# A Nanobody Against a YdhG-like Protein, One Variant at a Time

The target is a YdhG-like domain-containing protein from Balneolaceae.

Target sequence: MHEIEHSGVKEKFSGYPDHIRPKMDRLRELIYEVADQTEGVGELEETLKWSEPAYLTKRPKSGTTVRIDWKEKNPEQIGVYVSCNTSLIESYRTMFRDELNFEGNRAILLPADAPLPEKELRICLQMALRYHLDKKK

Starting nanobody, each chain numbered sequentially: QVQLQESGGGLVQAGGSLRLSCAASGTIRRILLKGWYRQAPGKEREFVATIIGETDIVYADSVKGRFTISRDNAKNTVYLQMNSLKPEDTAVYYCAVVAFRGPLAVYWGQGTQVTVSS

Predicted starting complex, target first:
């Protein structure tokens, strides 16, 4: 498990309800697992963007930023967010029509009370974290 | 317009093997992902295997250990080696490519039938 070093991210994670935090922890772990295991992805920078835990590729800038959050106003769902300028959500929607739910052009919506669909998420994360690398080739 | 064409399907007895190939018409560059999906009668389409880069492969649990995805990037071709086939593998198999032609888009093949008899 990677330790959270960014104080704002620590505060966000400690603020999630006890029934939500383990899933947010697992999503965070999955992002690091995918980055470690995916060819061409380097070290991630963990920070806050729009007050959401955010994961940036920097060396090299291989992909687009991934954000995750749970919001009290929508307590039944957890969000994984990517840039709307990438068309990633459109591709995910075509690939995983029946396995994943989406909102607009930037969000994967996961049920808060169900197991994470980790194989589908790994594929989506691989695509996001390599987005710029593969776009340029 | 990009078209993908699958080949290698057919009828095979349980325990047998087939190798599927997927070739693109024209040149597709800046490929993010290649993969195989399948749809059995009366069921939703499901992913079978995907590959990103050279080594980043994901398999569905139902095929792991029996199926192997591979590619020949010079020919823009992706393969699916299917071993130890079971009747539940019976489906139409589709190849898919996710690539940049301007924005990112998904391209699907027409499908090839695989039928595994008991």
């Amino acid at each position: 498990m990677h330790e959270i070093e960014h104080s704002g991210v620590k505060e966000k994670f400690s603020g999630y309800p006890d029934h939500i935090r383990p899933k947010m922890d697992r999503l965070r772990e999955l992002i690091y697992e995918v980055a470690d295991q995916t060819e061409g992805v380097g070290e991630l920078e963990e920070t806050l963007k729009w007050s959401e835990p955010a994961y940036l590729t920097k060396r090299p800038k291989s992909g687009t930023t991934v954000r995750i959050d749970w919001k009290e106003k929508n307590p039944e769902q957890i969000g994984v967010y990517v840039s709307c300028n990438t068309s990633l959500i459109e591709s995910y929607r075509t690939m995983f029509r029946d396995e994943l739910n989406f909102e607009g052009n930037r969000a994967i919506l996961l049920p808060a009370d169900a197991p994470l669909p980790e194989k589908e998420l790994r594929i989506c994360l691989q695509m996001a974290l390599r987005y710029h690398l593969d776009k340029k080739k | 317009q990009v078209q993908l064409q699958e080949s290698g399907g057919g009828l095979v007895q349980a325990g047998g093997s087939l190798r599927l190939s997927c070739a693109a018409s024209g040149t597709i560059r800046r490929i993010l992902l290649k993969g195989w999906y399948r749809q059995a009668p009366g069921k939703e389409r499901e992913f079978v295997a995907t590959i990103i880069g050279e080594t980043d492969i994901v398999y569905a649990d139902s095929v792991k250990g029996r199926f192997t995805i591979s590619r020949d990037n010079a020919k823009n071709t992706v393969y699916l080696q299917m071993n130890s086939l079971k009747p539940e593998d019976t489906a139409v198999y589709y190849c898919a490519v996710v690539a940049f032609r301007g924005p990112l888009a998904v391209y699907w093949g027409q499908g090839t039938q695989v039928t595994v008899s008991s």

Every structure and every binding effect reported here is computed, not measured; plausible as they may be, they remain predictions.

1. What happens when two positively charged residues in the binder's CDR1 become uncharged, through R29T + K34M? The variant is predicted to boost binding, so T29 and M34 are carried forward. Yet neither position has a steady target contact before or after. Elsewhere the binder even loses some: R30 leaves the target's K135, E44 gives up a salt bridge with R97, and the backbone of E54 no longer hydrogen-bonds to E39. The contacts do not explain the gain.

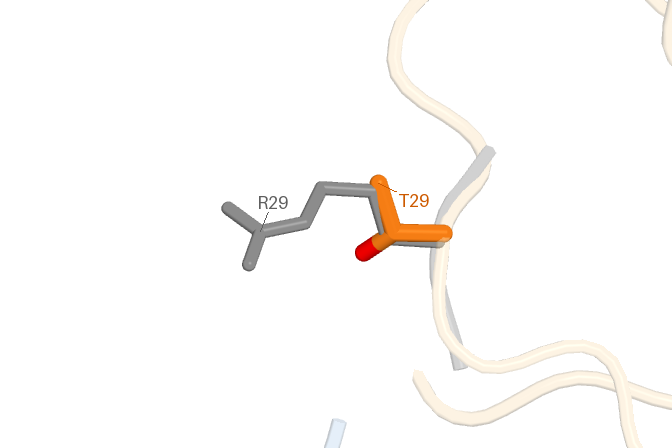
Close-up of R29T, with the old side chain gray and the new one orange (target residues would be blue, but none is close enough to be drawn). Dashes in these pictures mark polar contacts in a single prediction; a bond that most other predictions lack is treated as absent in the text.

2. Can the binder use bulkier or more rigid side chains in all three loops: L32I in CDR1, T50I + D56P in CDR2, and L104F in CDR3? The variant is computed to be unfavorable, and the best design so far stays as it was. L32 touches the target's M127, R130 and D134; I32 keeps only D134. P56 loses D56's hydrogen bond to the backbone of E39. In return, I50 reaches M95 and F96 as well as I123, and F104 adds M127 and D134 to L88 and Y131. The losses at 32 and 56 may outweigh these gains, but the four mutations cannot be separated.

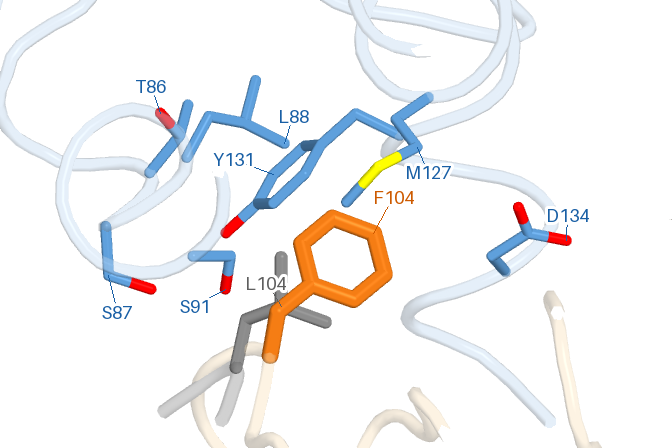
Close-up of L104F beside target residues L88, M127, Y131 and D134.

3. Would a larger aromatic ring in CDR3, F100W, work alongside a polar side chain in CDR2, G53N? By the model, this variant is much less likely to bind, and neither mutation is kept. W100 still lies against the target's Y131, D134 and K135, just as F100 does, and N53 gains a hydrogen bond to E39. The one hydrophobic loss is nearby, where L104 comes away from L88. Tryptophan's extra bulk may disturb that neighbor, though the contacts hardly account for so large a drop.

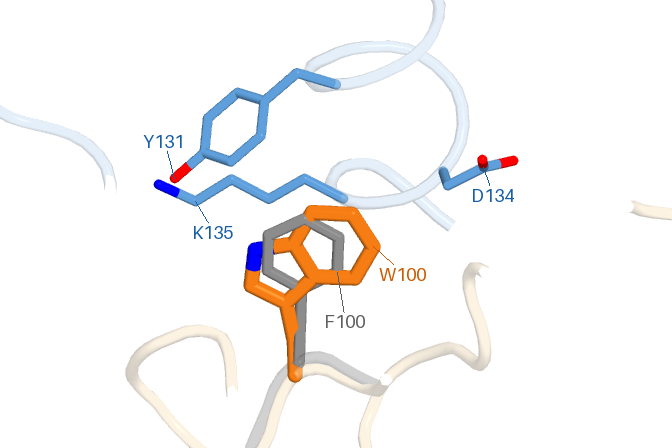
Close-up of F100W beside target residues Y131, D134 and K135.

4. How much does the exact shape of a hydrophobic side chain matter, if L33V in CDR1 is joined to L104I in CDR3? The variant is computed to be strongly unfavorable and is set aside. In the best design so far, L33 meets the target's M95 and M127, while L104 meets L88 and Y131. The model finds no placement of the variant it can trust, so there are no new contacts to compare. Both replacements are still hydrophobic, so polarity is not the issue, and which one does the harm remains open.

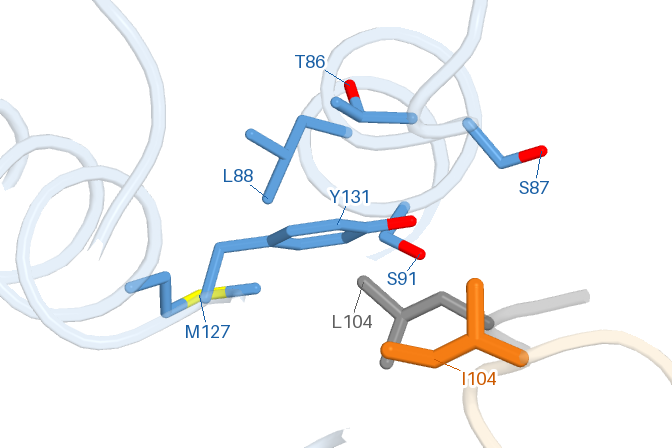
Close-up of L104I, laid onto the earlier design's pose, near target residues L88, M127 and Y131.

5. What if the charge in CDR1 moves along by two residues, with R30Y + L32R, while CDR2 takes G53D? This variant is predicted to diminish binding, and the best design so far is unchanged. R30 makes a hydrogen bond to the backbone of the target's K137; Y30 only rests against that residue. R32 forms a salt bridge with D134 but sits close to R130, which has the same charge, and it gives up M127. D53 finds no steady partner. Repulsion from R130 may offset the attraction to D134.

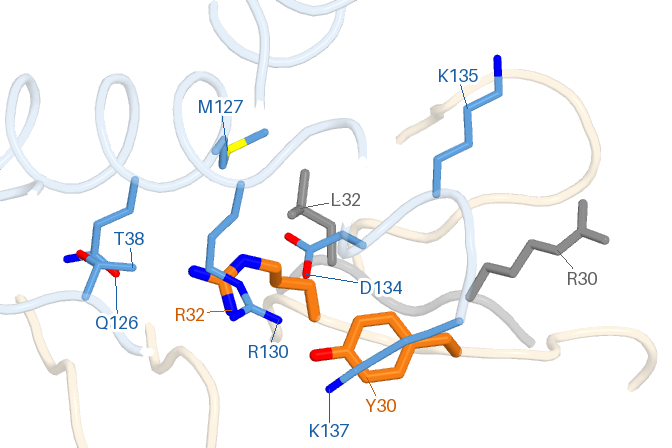
Close-up of R30Y and L32R near target residues R130, D134 and K137.

6. Can CDR1 trade charge for a ring, with R30A + L32Y, while CDR2 takes D56N + Y59F? By the model, the variant is far less likely to bind, and all four mutations are dropped. Y32 keeps M127 and gains a hydrogen bond to the target's D134. A30, however, loses R30's hydrogen bond to the backbone of K137, and N56 loses D56's to the backbone of E39. Position 59 has little contact either way. Nearby, F47 parts from F96 and K119, and T50 from I123, so the wider loss of contact may matter more than the one new bond.

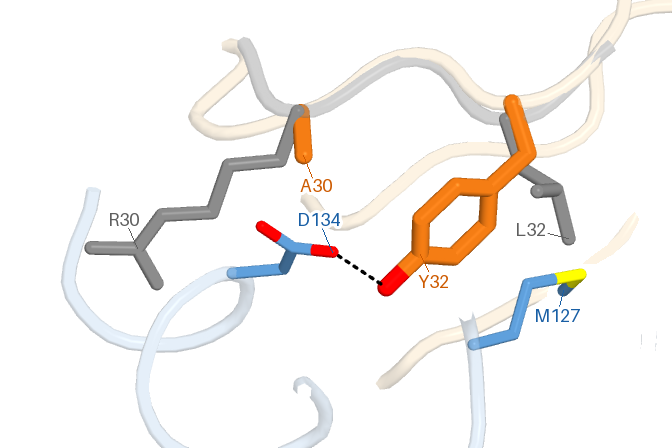
Close-up of R30A and L32Y, the old binder laid onto the new pose, with target residues M127 and D134.

7. Do small adjustments in size and polarity add up, as in L32V (CDR1), V58Y (CDR2) and F100Y + V106I (CDR3)? Together they are computed to be strongly unfavorable, so nothing is carried forward. The original side chains cover much of the interface: L32 at M127, R130 and D134; V58 at K119 and I123; F100 at Y131, D134 and K135; V106 at S91, T94 and M95. The variant has no reliable predicted placement. Tyrosine is much larger than valine, so V58Y may not fit, but no mutation here is isolated.

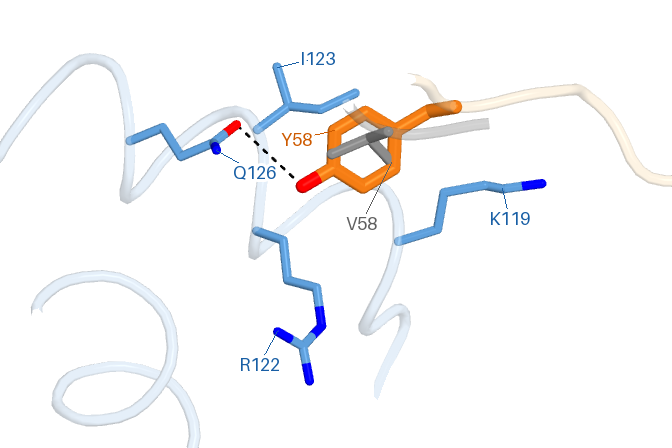
Close-up of V58Y near target residues K119, R122, I123 and Q126.

8. Could one large new ring, A105W in CDR3, make up for smaller side chains at T50A and F100V and a lost charge at D56N? The variant is predicted to diminish binding greatly, and the best design so far stands. A105 has only a slight contact with the target's S91. T50 touches I123, D56 hydrogen-bonds to the backbone of E39, and F100 covers Y131, D134 and K135. Again the model settles on no dependable pose. Trimming F100 may cost hydrophobic contact, but the blame cannot be divided.

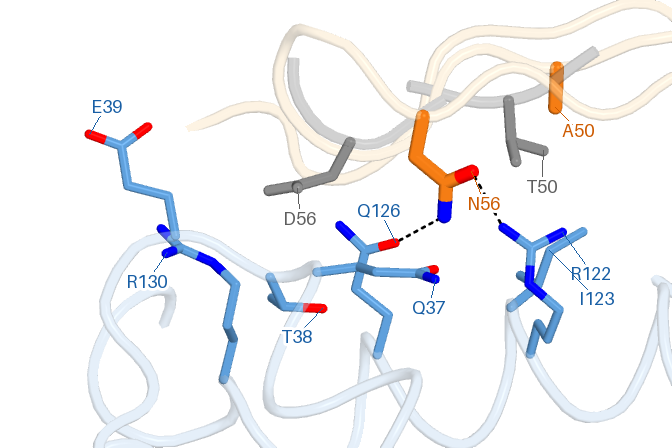
Close-up of T50A and D56N near target residues T38, E39, I123 and Q126.

9. Will longer side chains, L33M in CDR1 and V58I in CDR2, reach more of the target when R30Y and Y59N come with them? This one is much less likely to bind, by the model, and is not kept. Y30 gains a hydrogen bond to D134, and the backbone of N59 gains one to K119. But M33 keeps M95 and loses M127, while I58 exchanges K119 for R122 and holds on to I123. Farther off, Y37 leaves M95 and L104 leaves L88. The new polar contacts may not repay this scattered hydrophobic loss.

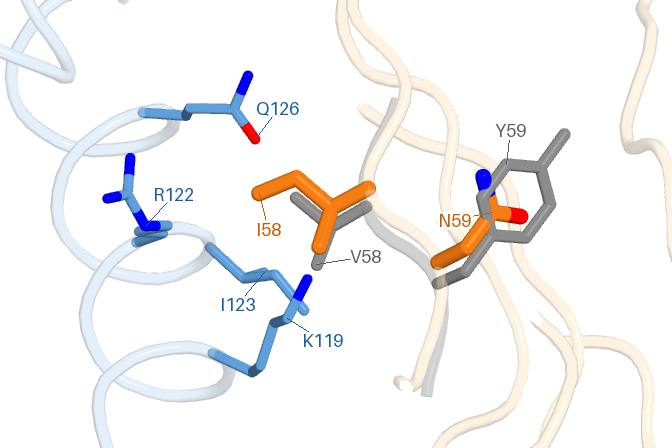
Close-up of V58I and Y59N near target residues K119, R122 and I123.

10. Does the interface welcome more aromatic surface in CDR1, with I31W + L32F, if CDR3 gives some up through F100L + P103A? The variant is computed to be strongly unfavorable, and the design to build on is still the one with T29 and M34. I31 and P103 make only marginal contacts, with the target's D134 and S87. L32 and F100 do much more, together spanning M127, R130, Y131, D134 and K135. No confident placement emerges for the variant. Changing both of these larger contacts at once may be too much, though that is only an inference.

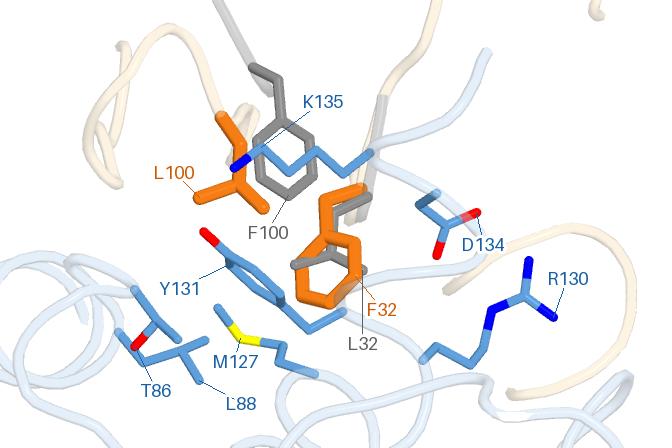
Close-up of L32F and F100L, laid onto the earlier design's pose, near target residues M127, R130, Y131 and D134.

11. What if L33V returns, now with G53D + D56N, which shift a negative charge within CDR2? The variant is predicted to boost binding by a large margin, and V33, D53 and N56 join the best design so far. V33 keeps both M95 and M127. D56 sits near the target's E39, which has the same charge; N56 instead hydrogen-bonds to Q126, and D53 comes close to that residue. The whole pose shifts, and R30 gains a salt bridge with D134. Relief from the repulsion at E39 may help, but D56N also appears in two losing variants, so the credit belongs to the combination.

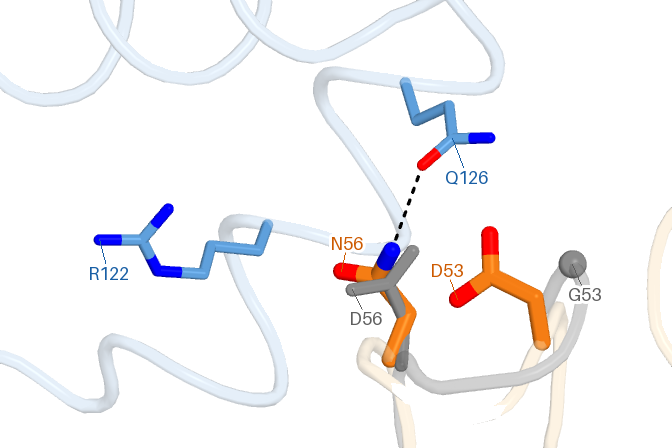
Close-up of G53D and D56N, the old binder laid onto the new pose, with target residues R122 and Q126.

12. Can R30L in CDR1 and I52S in CDR2 swap their characters, one turning hydrophobic and the other polar? The variant is computed to be unfavorable, and neither mutation stays. L30 still touches D134 but loses R30's salt bridge with it, along with the contact to K137. S52 hydrogen-bonds to the target's Q126 and gives up I123. V33 does move onto I123, and D53 takes over from N56 in bonding to Q126. A polar serine in place of hydrophobic isoleucine may be the weaker partner for this patch.

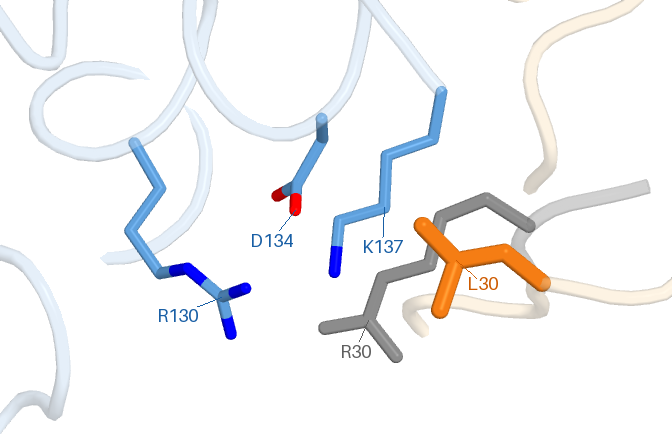
Close-up of R30L near target residues R130, D134 and K137.

13. Is there room for two tyrosines, R30Y in CDR1 and F100Y in CDR3, if V58T and L104V trim side chains in CDR2 and CDR3? By the model, the variant is far less likely to bind, and the best design so far does not change. The residues replaced include R30, with its salt bridge to D134; V58, against K119, E120 and I123; F100, against Y131, D134 and K135; and L104, against L88. No trustworthy pose is found, so the contacts cannot say which change matters most.

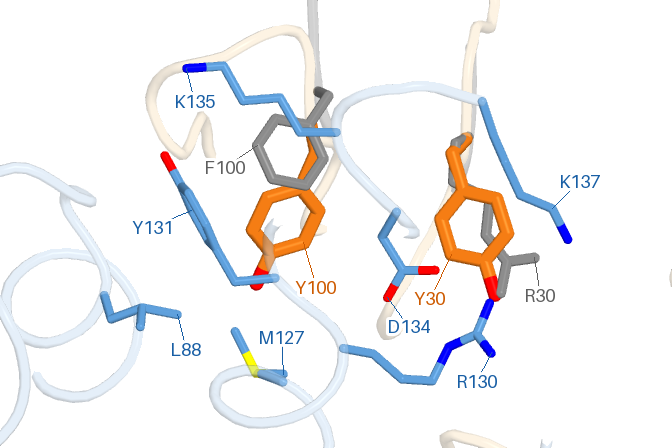
Close-up of R30Y and F100Y, laid onto the earlier design's pose, near target residues Y131, D134, K135 and K137.

14. If the charge in CDR1 is kept by R30K, can the hydrophobic side chains be resized with I52V + I57L in CDR2 and F100V in CDR3? The variant is predicted to diminish binding, and all four mutations are left behind. K30 preserves the salt bridge with the target's D134 but loses K137. V52 keeps I123 and lets go of Q126, while position 57 has only a faint contact with K119 throughout. V100 retains K135 alone, losing Y131 and D134, and L104 leaves L88. Valine's smaller size at 100 may explain part of the decline.

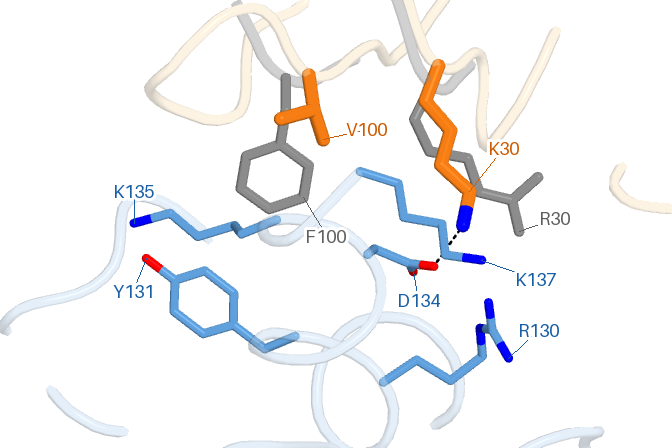
Close-up of R30K and F100V near target residues Y131, D134, K135 and K137.

15. How much is lost by making two contact residues smaller, R30S in CDR1 and V58A in CDR2? The variant is computed to be about level with the best design so far, which therefore stays in place. S30 gives up the salt bridge and has only light contact with D134 and K137. A58 still meets K119 and E120 but not the target's I123. V33 now reaches I123, which may compensate.

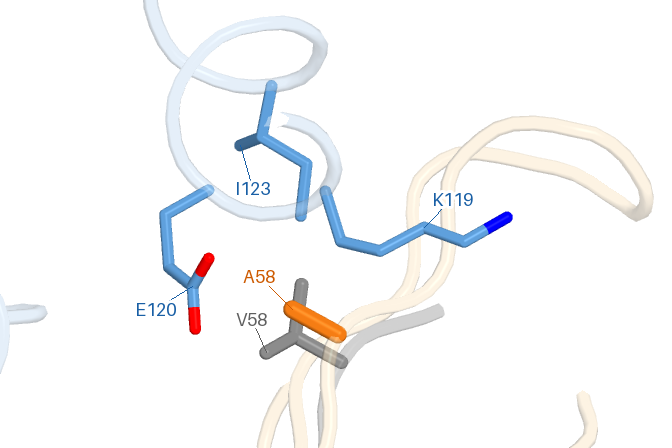
Close-up of V58A near target residues K119, E120 and I123.

16. What if R30S is tried again, with I52A in CDR2 and R101A + P103R in CDR3? This variant is more likely to bind, by the model, and S30, A52, A101 and R103 are all carried forward. S30 now hydrogen-bonds to the backbone of the target's D134. A52 keeps I123 but loses Q126, where D53 replaces N56 as the hydrogen-bonding partner. L32 regains M127, and V33 gains I123 as V58 leaves it. A101 has no steady contact, and R103 only brushes S87. Better contact by the neighbors may offset the smaller side chains, but no single mutation can claim the gain.

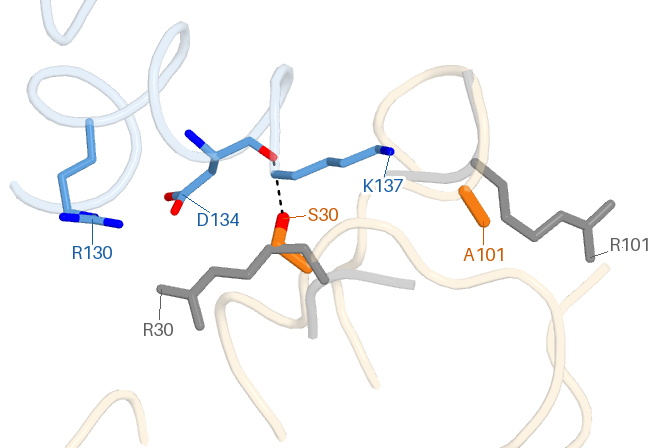
Close-up of R30S and R101A near target residues R130, D134 and K137.

17. Can L32I in CDR1 and L104V in CDR3, both still hydrophobic, refine the fit? The variant is computed to be unfavorable, and neither is adopted. I32 keeps D134 but loses the target's M127. V104 trades L88 for Y131, and its backbone gains a hydrogen bond to S87. R103 also forms a salt bridge with E90. The lost hydrophobic contacts at M127 and L88 may outweigh these polar gains.

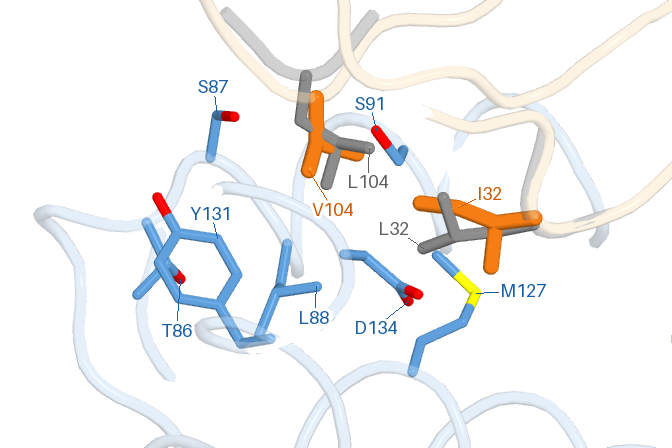
Close-up of L32I and L104V near target residues S87, L88, M127, Y131 and D134.

The best design overall is therefore the variant with S30, A52, A101 and R103, built on T29, M34, V33, D53 and N56. It is predicted to bind far better than the starting nanobody.

Final design: QVQLQESGGGLVQAGGSLRLSCAASGTITSILVMGWYRQAPGKEREFVATIADETNIVYADSVKGRFTISRDNAKNTVYLQMNSLKPEDTAVYYCAVVAFAGRLAVYWGQGTQVTVSS

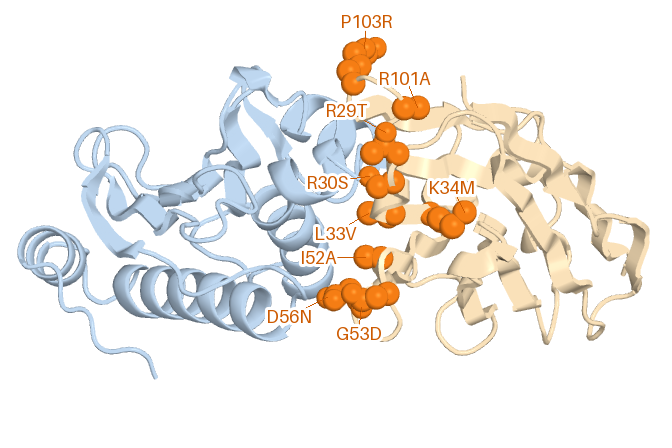
The whole final complex, with the target pale blue, the binder pale orange, and the side chains that differ from the start shown as orange spheres.

What, then, does this target want from a binder? The predictions favor a hydrophobic core held by L32, F100 and L104, which meet the target's M127, Y131 and L88. Every replacement tried at these three positions belongs to a losing variant, although always in company. Position 33 suits a compact hydrophobic residue: valine is in the best design, despite one failure beside L104I.

Around that core, small and polar side chains do well. Serine at 30 is level in one variant and part of a gain in another, while tyrosine, alanine, leucine and lysine appear only in losing ones. In CDR2, A52 keeps contact with I123, and the pair D53 and N56 offers hydrogen bonds to Q126; neither of that pair has succeeded without the other. V58 tolerates trimming to alanine better than the larger or more polar changes tried with other mutations.

The predictions advise against resizing the core residues, placing a charge at 32, or changing several contact residues at once.